Nanobody variants against a molybdate transport regulator

The target was the molybdate transport system regulatory protein from Glaciimonas, possibly one domain of it.

Target sequence: MIDSKSIRLRVMRGDVIAFGPGKAALLLAIAEHGSISAAARSLEMSYRRAWMLVEEMNVSFQQPLVATATGGANGGGARITELARTILTRYERMSLKAAQAVAQDMAYIETLMIAEDKAFFAE

Starting nanobody, numbered sequentially rather than by an antibody scheme: EVQLVESGGGLVQTGGSLRLSCTASGSNVKFLIMGWYRQVPGTQYELVAGIGILGSTYYEDSVKGRFTISRDNAKNTLYLQMNSLKPEDTGMYYCAGQSLRTGDYSWGQGTQVTVSS

All structures and binding effects here were predictions from modelled interfaces, not measurements.

1. The first variant changed the binder's Tyr105 to Trp in CDR3, where tyrosine had packed against target Ala99 and made a backbone hydrogen bond with Lys5. The mutation was predicted to improve binding, giving a new running best. Tryptophan lost that bond but touched target Ser6, Ser95, Leu96 and Ala99, while binder Asp104 gained a salt bridge to target Arg8. The larger ring probably covered this patch more fully.

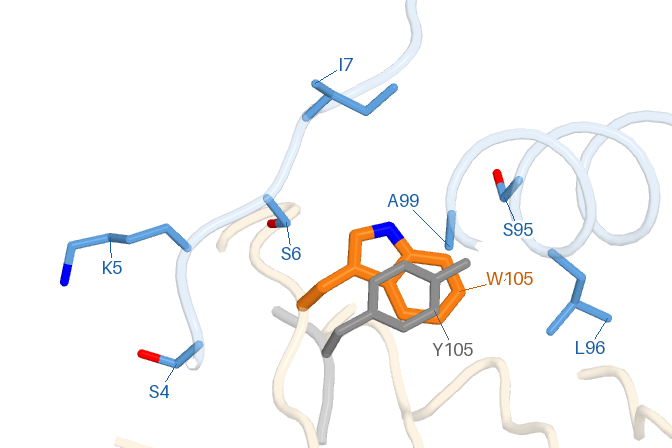
Tyr105 to Trp near target Ser6, Ser95, Leu96 and Ala99, with the old side chain gray, the new one orange and target residues blue. Dashes in these pictures mark polar contacts in a single prediction; a bond that most other predictions lack is treated as absent in the text.

2. In CDR2 came Gly52 to Lys and Leu54 to Asn. The glycine had grazed target Glu92, and the leucine had rested on Leu28 and Leu88. The pair was computed to be strongly unfavorable. No reliable pose emerged; crowding at 52 or lost hydrophobic contact at 54 could have been responsible.

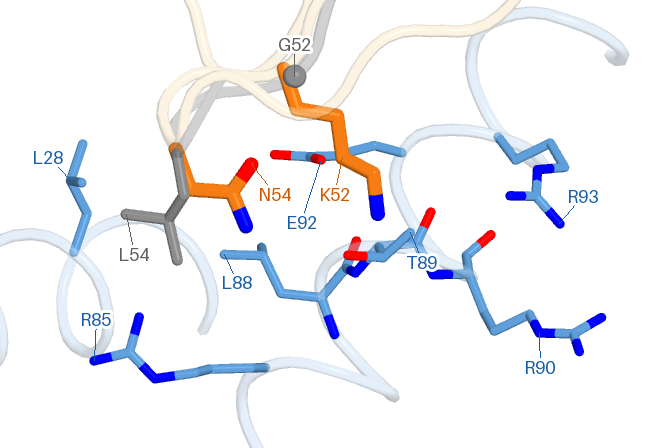
Gly52 to Lys and Leu54 to Asn, overlaid on the earlier pose near target Leu28, Leu88 and Glu92.

3. Next was Trp105 to Thr, removing the ring that lay across target Ser95, Leu96 and Ala99. The modelled interface deteriorated. Threonine only brushed target Ser4, Ser6 and Ala99, and the Arg8 salt bridge disappeared, suggesting that it was too short for this site.

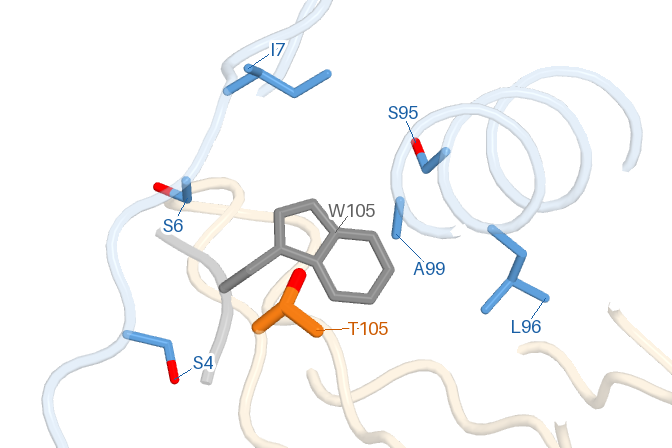
Trp105 to Thr beside target Ser6, Ser95, Leu96 and Ala99.

4. This variant combined Asp104 to Glu, Trp105 to Tyr and Ser106 to Asp. The aspartate had paired with target Arg8, the tryptophan had covered the Leu96 patch, and the serine had skimmed Ser4. Binding was predicted to suffer. Glu104 kept the charge without the salt bridge, Tyr105 resumed its original contacts, and Asp106 made no lasting contact. Reverting the tryptophan probably explained part of the loss.

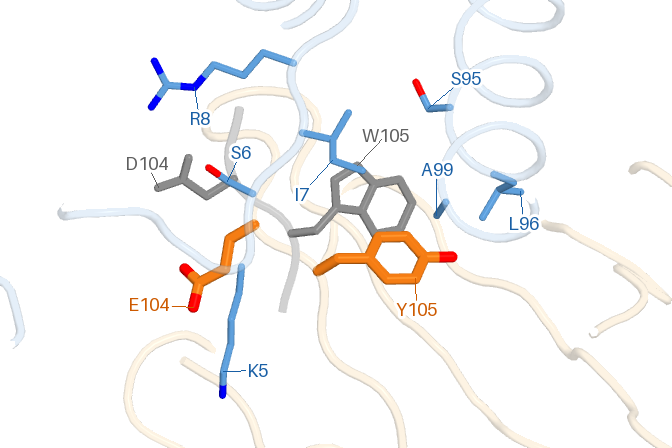
Asp104 to Glu and Trp105 to Tyr near target Lys5, Arg8 and Ala99.

5. In CDR1, Ile33 to Arg replaced a side chain lying against target Glu92 and Leu96. The modelled interface deteriorated severely, with no credible pose. Despite the nearby glutamate, the site seemed to need a compact hydrophobic group rather than a long, charged one.

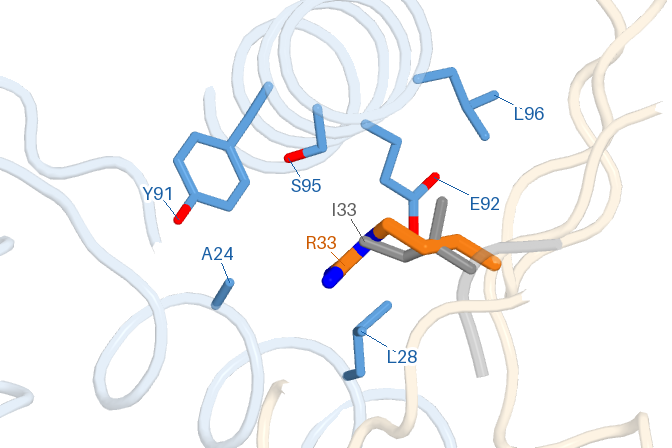
Ile33 to Arg near target Tyr91, Glu92 and Leu96.

6. Gly50 to Lys, Leu100 to Arg and Gly103 to Asp came together. The leucine had packed against target Ala24 and Ala25; the glycines had lightly touched target Leu96 and the Ile7, Arg8 and Pro21 region, respectively. The set was computed to be highly unfavorable. No dependable pose remained, perhaps because charges had entered largely nonpolar surroundings.

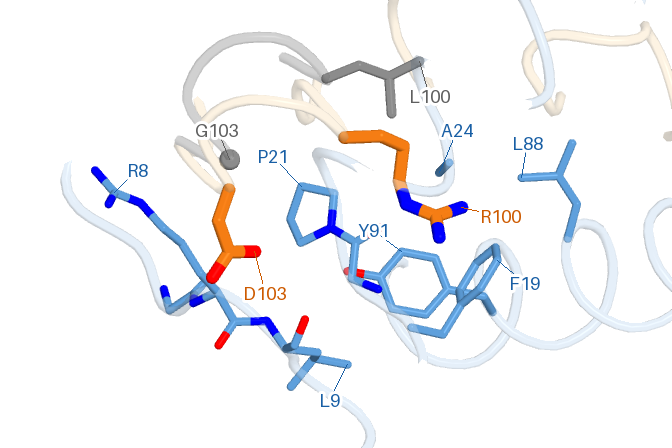
Leu100 to Arg and Gly103 to Asp, overlaid on the earlier pose near target Arg8, Pro21 and Ala24.

7. Then came Gly35 to Pro, Leu54 to Tyr and Ser56 to Ile, at positions that had grazed target Leu96, packed against Leu28 and Leu88, and grazed Thr89, respectively. They were predicted to impair binding greatly. The complex could not be placed with confidence. Proline might have disturbed the binder's strand, though its effect was not isolated.

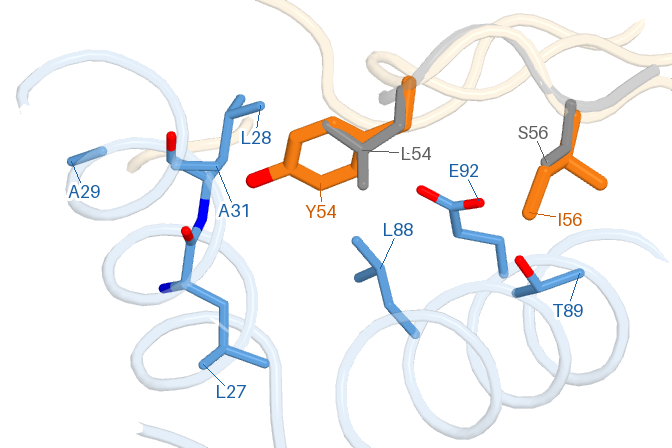
Leu54 to Tyr and Ser56 to Ile, overlaid on the earlier pose near target Leu28, Leu88 and Thr89.

8. Leu100 to Gly removed the binder side chain contacting target Ala24 and Ala25. This was computed to be unfavorable. Glycine scarcely reached Pro21 and Ala25, and although binder Leu32 picked up target Ala25 and Leu28, that apparently did not replace the lost hydrophobic packing.

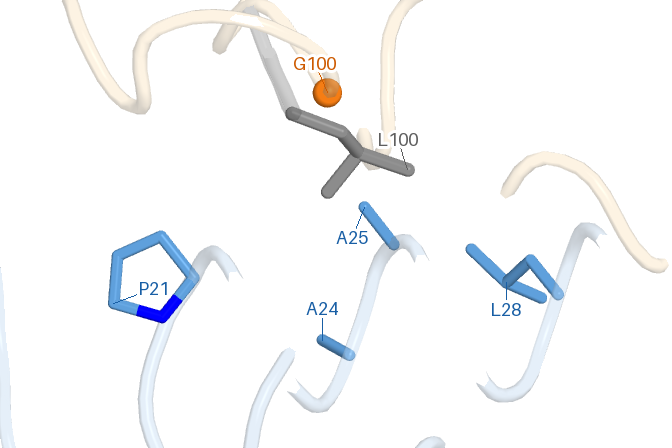
Leu100 to Gly beside target Pro21, Ala24 and Ala25.

9. Trp105 to Val put a small nonpolar residue where the ring had covered target Ser95, Leu96 and Ala99. Predicted binding fell sharply. Valine made only glancing contacts, the Arg8 salt bridge broke, and binder Leu100 left target Ala24 and Ala25. Hydrophobicity without reach seemed insufficient, though the contacts did not clearly explain why valine cost more than threonine.

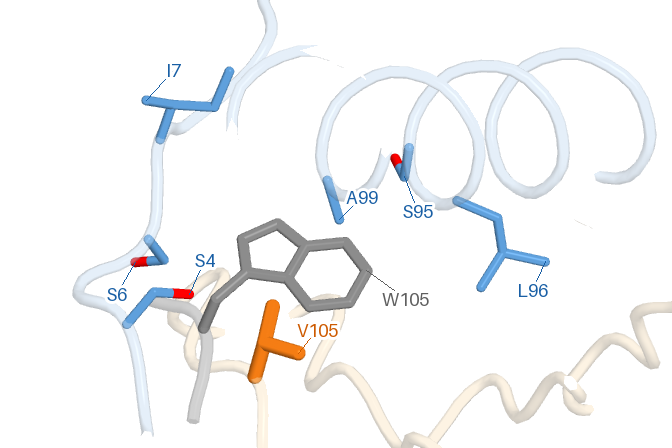
Trp105 to Val beside target Ser4, Ser95, Leu96 and Ala99.

10. Gly50 to Met added a side chain where CDR2 had only brushed target Leu96. The modelled interface deteriorated. Methionine reached target Glu92, Arg93 and Leu96, but binder framework residues Tyr45 and Leu47 lost contacts with target Gln100, and Tyr45 with Ala103. The local gain may have been paid for along the helix.

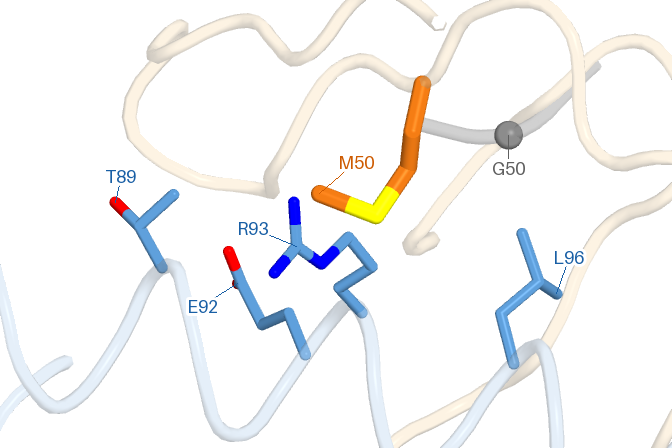
Gly50 to Met facing target Glu92, Arg93 and Leu96.

11. Ile53 to Arg was paired with Leu54 to Met. Both old residues had touched target Leu28; the isoleucine's backbone also bonded to Glu92, and the leucine reached Leu88. The pair was computed to be favorable and became the running best. Arg53 preserved its predecessor's contacts, while Met54 added target Ile80. Flexible chains may have suited this hydrophobic patch, but neither mutation could be credited alone.

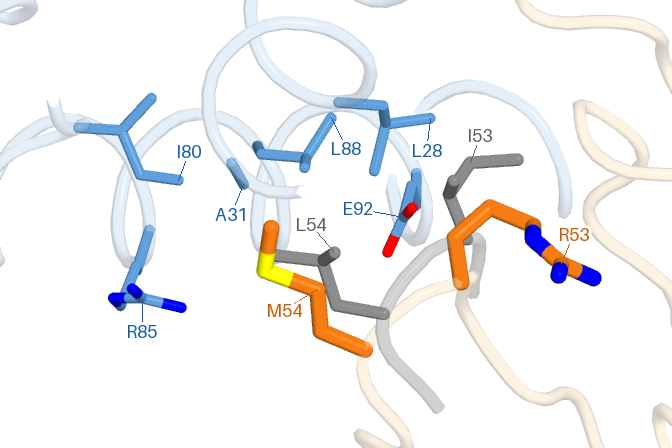
Ile53 to Arg and Leu54 to Met near target Leu28, Ile80, Leu88 and Glu92.

12. Arg53 to Phe replaced the residue that leaned on target Leu28 and bonded through its backbone to Glu92. It was predicted to impair binding. Phenylalanine kept both contacts and also packed against Glu92, but binder Phe31 lost target Ala25 and Leu43. The rigid ring may have unsettled neighboring CDR1.

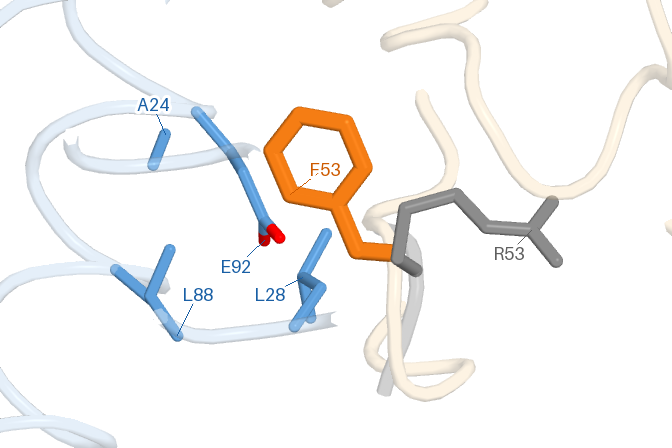
Arg53 to Phe beside target Leu28 and Glu92.

13. This variant carried Phe31 to Leu, Ile33 to Val and Arg101 to Leu. The phenylalanine and arginine had both touched target Ala25 and Leu43, with the arginine also bonding to the Leu43 backbone; the isoleucine had touched Glu92 and Leu96. The modelled interface improved, and all three were carried into the running best. Leu31 and Val33 retained their partners. Leu101 kept Ala25 and made a backbone hydrogen bond with target Gly22, while binder Leu100 gained one with Ala25. Together, the smaller side chains perhaps let CDR3 settle closer.

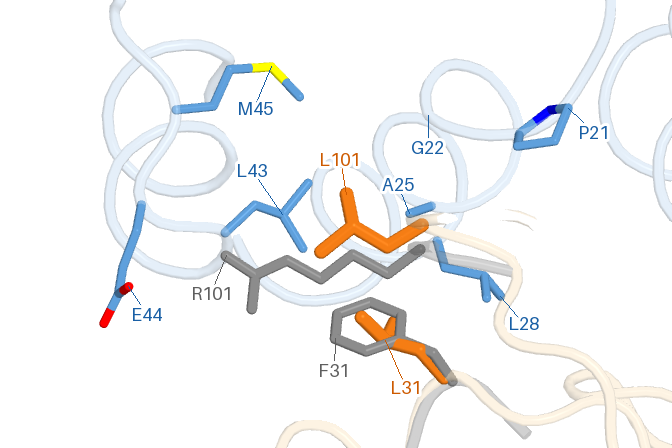
Phe31 to Leu and Arg101 to Leu near target Gly22, Ala25 and Leu43.

14. Gly52 to Ile, Tyr58 to Arg and Gly103 to Leu followed. The tyrosine had rested on target Lys97, while the glycines had skimmed Glu92 and the Pro21 region. The combination was computed to be very unfavorable. Ile52 reached target Thr89 and Glu92, and Leu103 met Pro21, but Arg58 brought positive charge near Lys97, and binder Leu100 lost a backbone bond to target Gly22. Repulsion and crowding were both plausible causes.

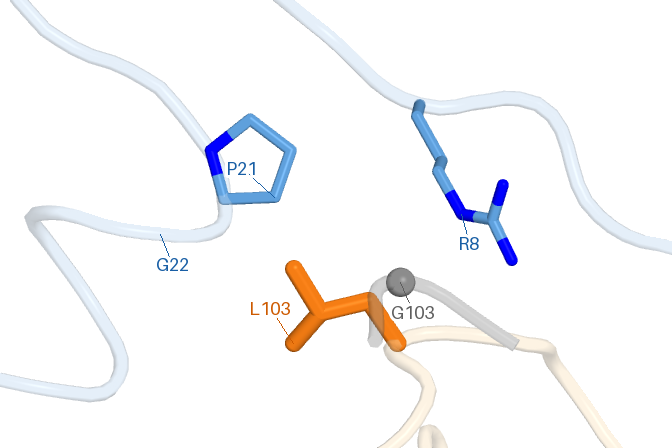
Gly103 to Leu near target Arg8, Pro21 and Gly22.

15. Arg53 to Phe was combined with Tyr58 to Lys and Ser106 to Glu. The arginine had contacted target Leu28 and Glu92, the tyrosine Lys97, and the serine nothing consistently. Binding was predicted to weaken greatly. The pose shifted: Phe53 kept its partners, Lys58 bonded to target Gln100, and Glu106 stayed free. Binder Tyr37 lost target Leu96, Ala99 and Gln100, a loss of framework support that probably mattered.

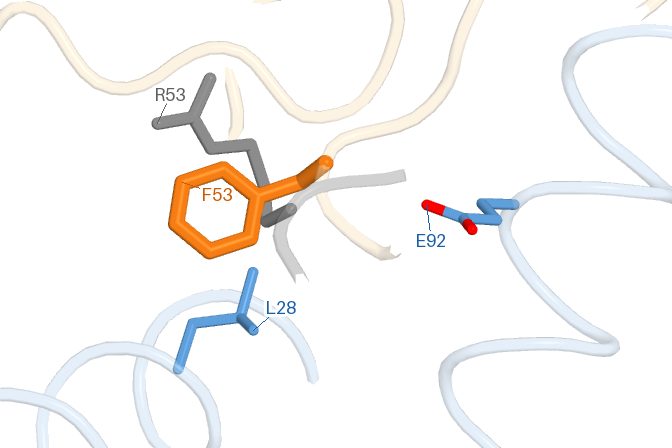
Arg53 to Phe with target Leu28 and Glu92.

16. Gly35 to Phe and Met54 to Tyr altered a glycine just touching target Leu96 and a methionine nestled among Leu28, Ile80, Arg85 and Leu88. The modelled interface deteriorated drastically. No convincing pose was found, possibly because one or both rings lacked room.

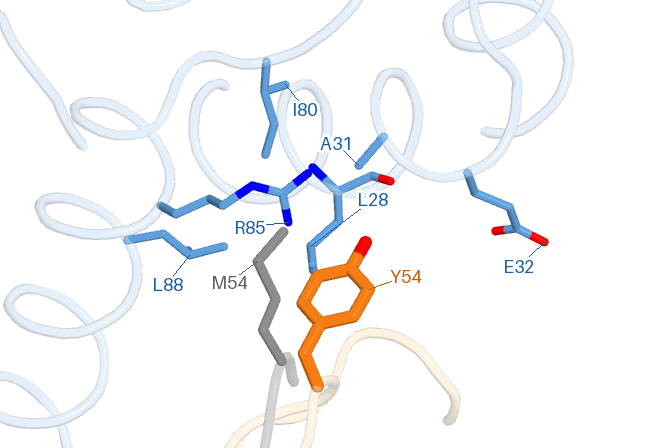
Met54 to Tyr, overlaid on the earlier pose near target Leu28, Ile80, Arg85 and Leu88.

17. Tyr58 to His, Leu100 to Gln and Ser106 to Pro were made together. The tyrosine had touched target Lys97, and the serine had no stable partner. The leucine had packed against target Ala24, Ala25 and Tyr91, with backbone bonds to Gly22 and Ala25. The variant was predicted to impair binding severely. His58 moved to target Arg93, Pro106 remained unengaged, and Gln100 of the binder bonded to target Ile7, Leu9 and Tyr91. Those new bonds apparently could not replace the leucine's anchoring, though the other mutations may have contributed.

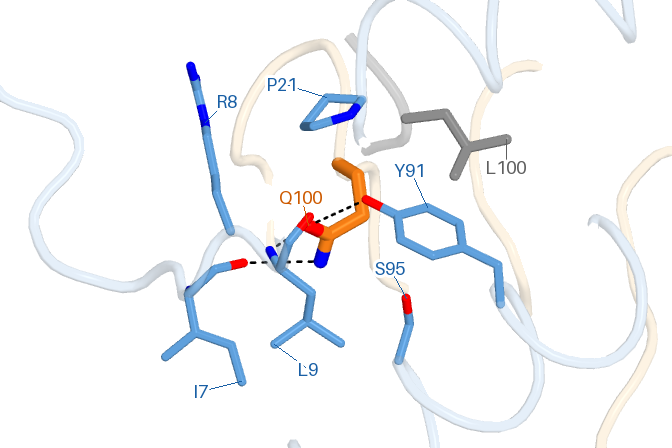
Leu100 to Gln, with the old binder overlaid on the new pose near target Ile7, Leu9, Pro21 and Tyr91.

18. Gly50 to Phe placed a ring where the binder had lightly touched target Leu96. Predicted binding was essentially unchanged, and the running best stood. Phenylalanine met the same three target residues as methionine had, but the framework lost only the contact from binder Tyr37 to target Ala99. Bulk here seemed tolerable without being useful.

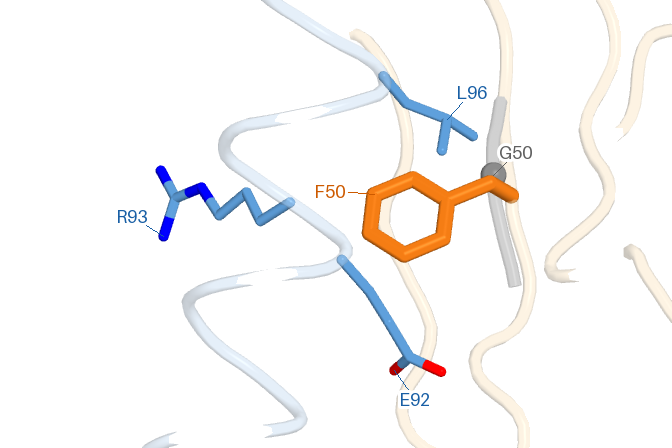
Gly50 to Phe facing target Glu92, Arg93 and Leu96.

19. Arg53 to Tyr and Met54 to Gly changed the pair covering target Leu28, Ile80, Arg85 and Leu88 and bonding to Glu92. This was computed to be markedly unfavorable. Tyr53 kept Leu28 but lost the backbone bond, and Gly54 made no persistent contact. Uncovering the hydrophobic patch probably contributed.

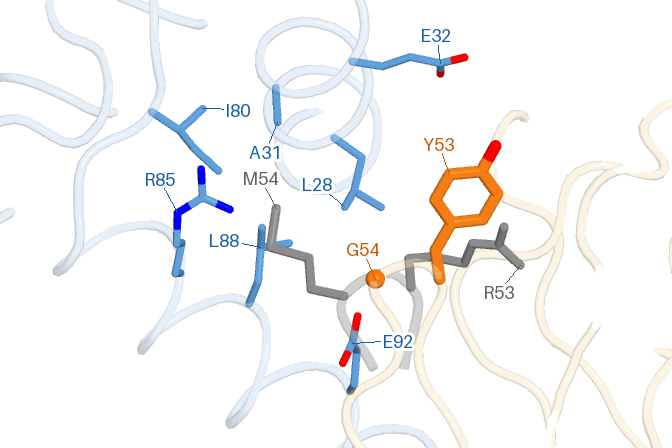
Arg53 to Tyr and Met54 to Gly near target Leu28, Ile80, Leu88 and Glu92.

The best design overall was variant 13, with a confidently modelled interface and predicted binding far better than at the start. It carried Phe31 to Leu, Ile33 to Val, Ile53 to Arg, Leu54 to Met, Arg101 to Leu and Tyr105 to Trp.

Final sequence: EVQLVESGGGLVQTGGSLRLSCTASGSNVKLLVMGWYRQVPGTQYELVAGIGRMGSTYYEDSVKGRFTISRDNAKNTLYLQMNSLKPEDTGMYYCAGQSLLTGDWSWGQGTQVTVSS

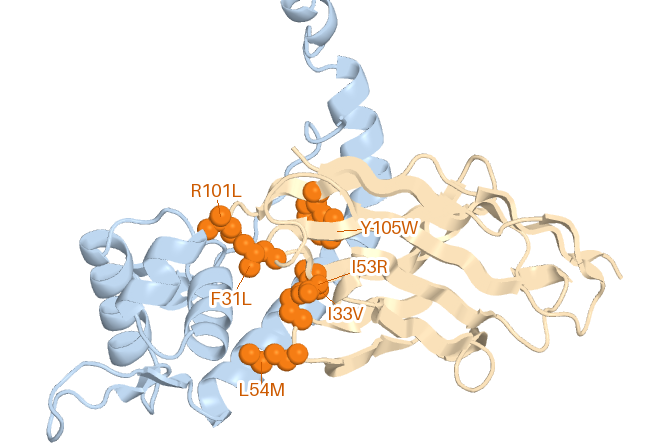
The final complex, with the target pale blue, the binder pale orange and side chains that differ from the start as orange spheres.

So what did this target want? The predictions favored a large aromatic at binder position 105 over target Ser95, Leu96 and Ala99, with Asp104 beside it pairing with target Arg8. They favored leucines at binder positions 31, 100 and 101 around target Ala25, a compact hydrophobic residue at 33 against target Leu96, and a flexible one at 54 on the Leu28, Ile80 and Leu88 patch, with arginine preferred to phenylalanine at 53. Binder Tyr37, Tyr45, Leu47 and Tyr58 supported the interface along the target helix from Leu96 to Ala103.

The predictions disfavored small residues at binder positions 100 and 105 and arginine at 33, and enlarging Gly50 brought no benefit. On the weaker evidence of combined mutations, they also argued against replacing the glycines at 35, 52 and 103, putting tyrosine, asparagine or glycine at 54, or placing positive charge at 58 near target Lys97.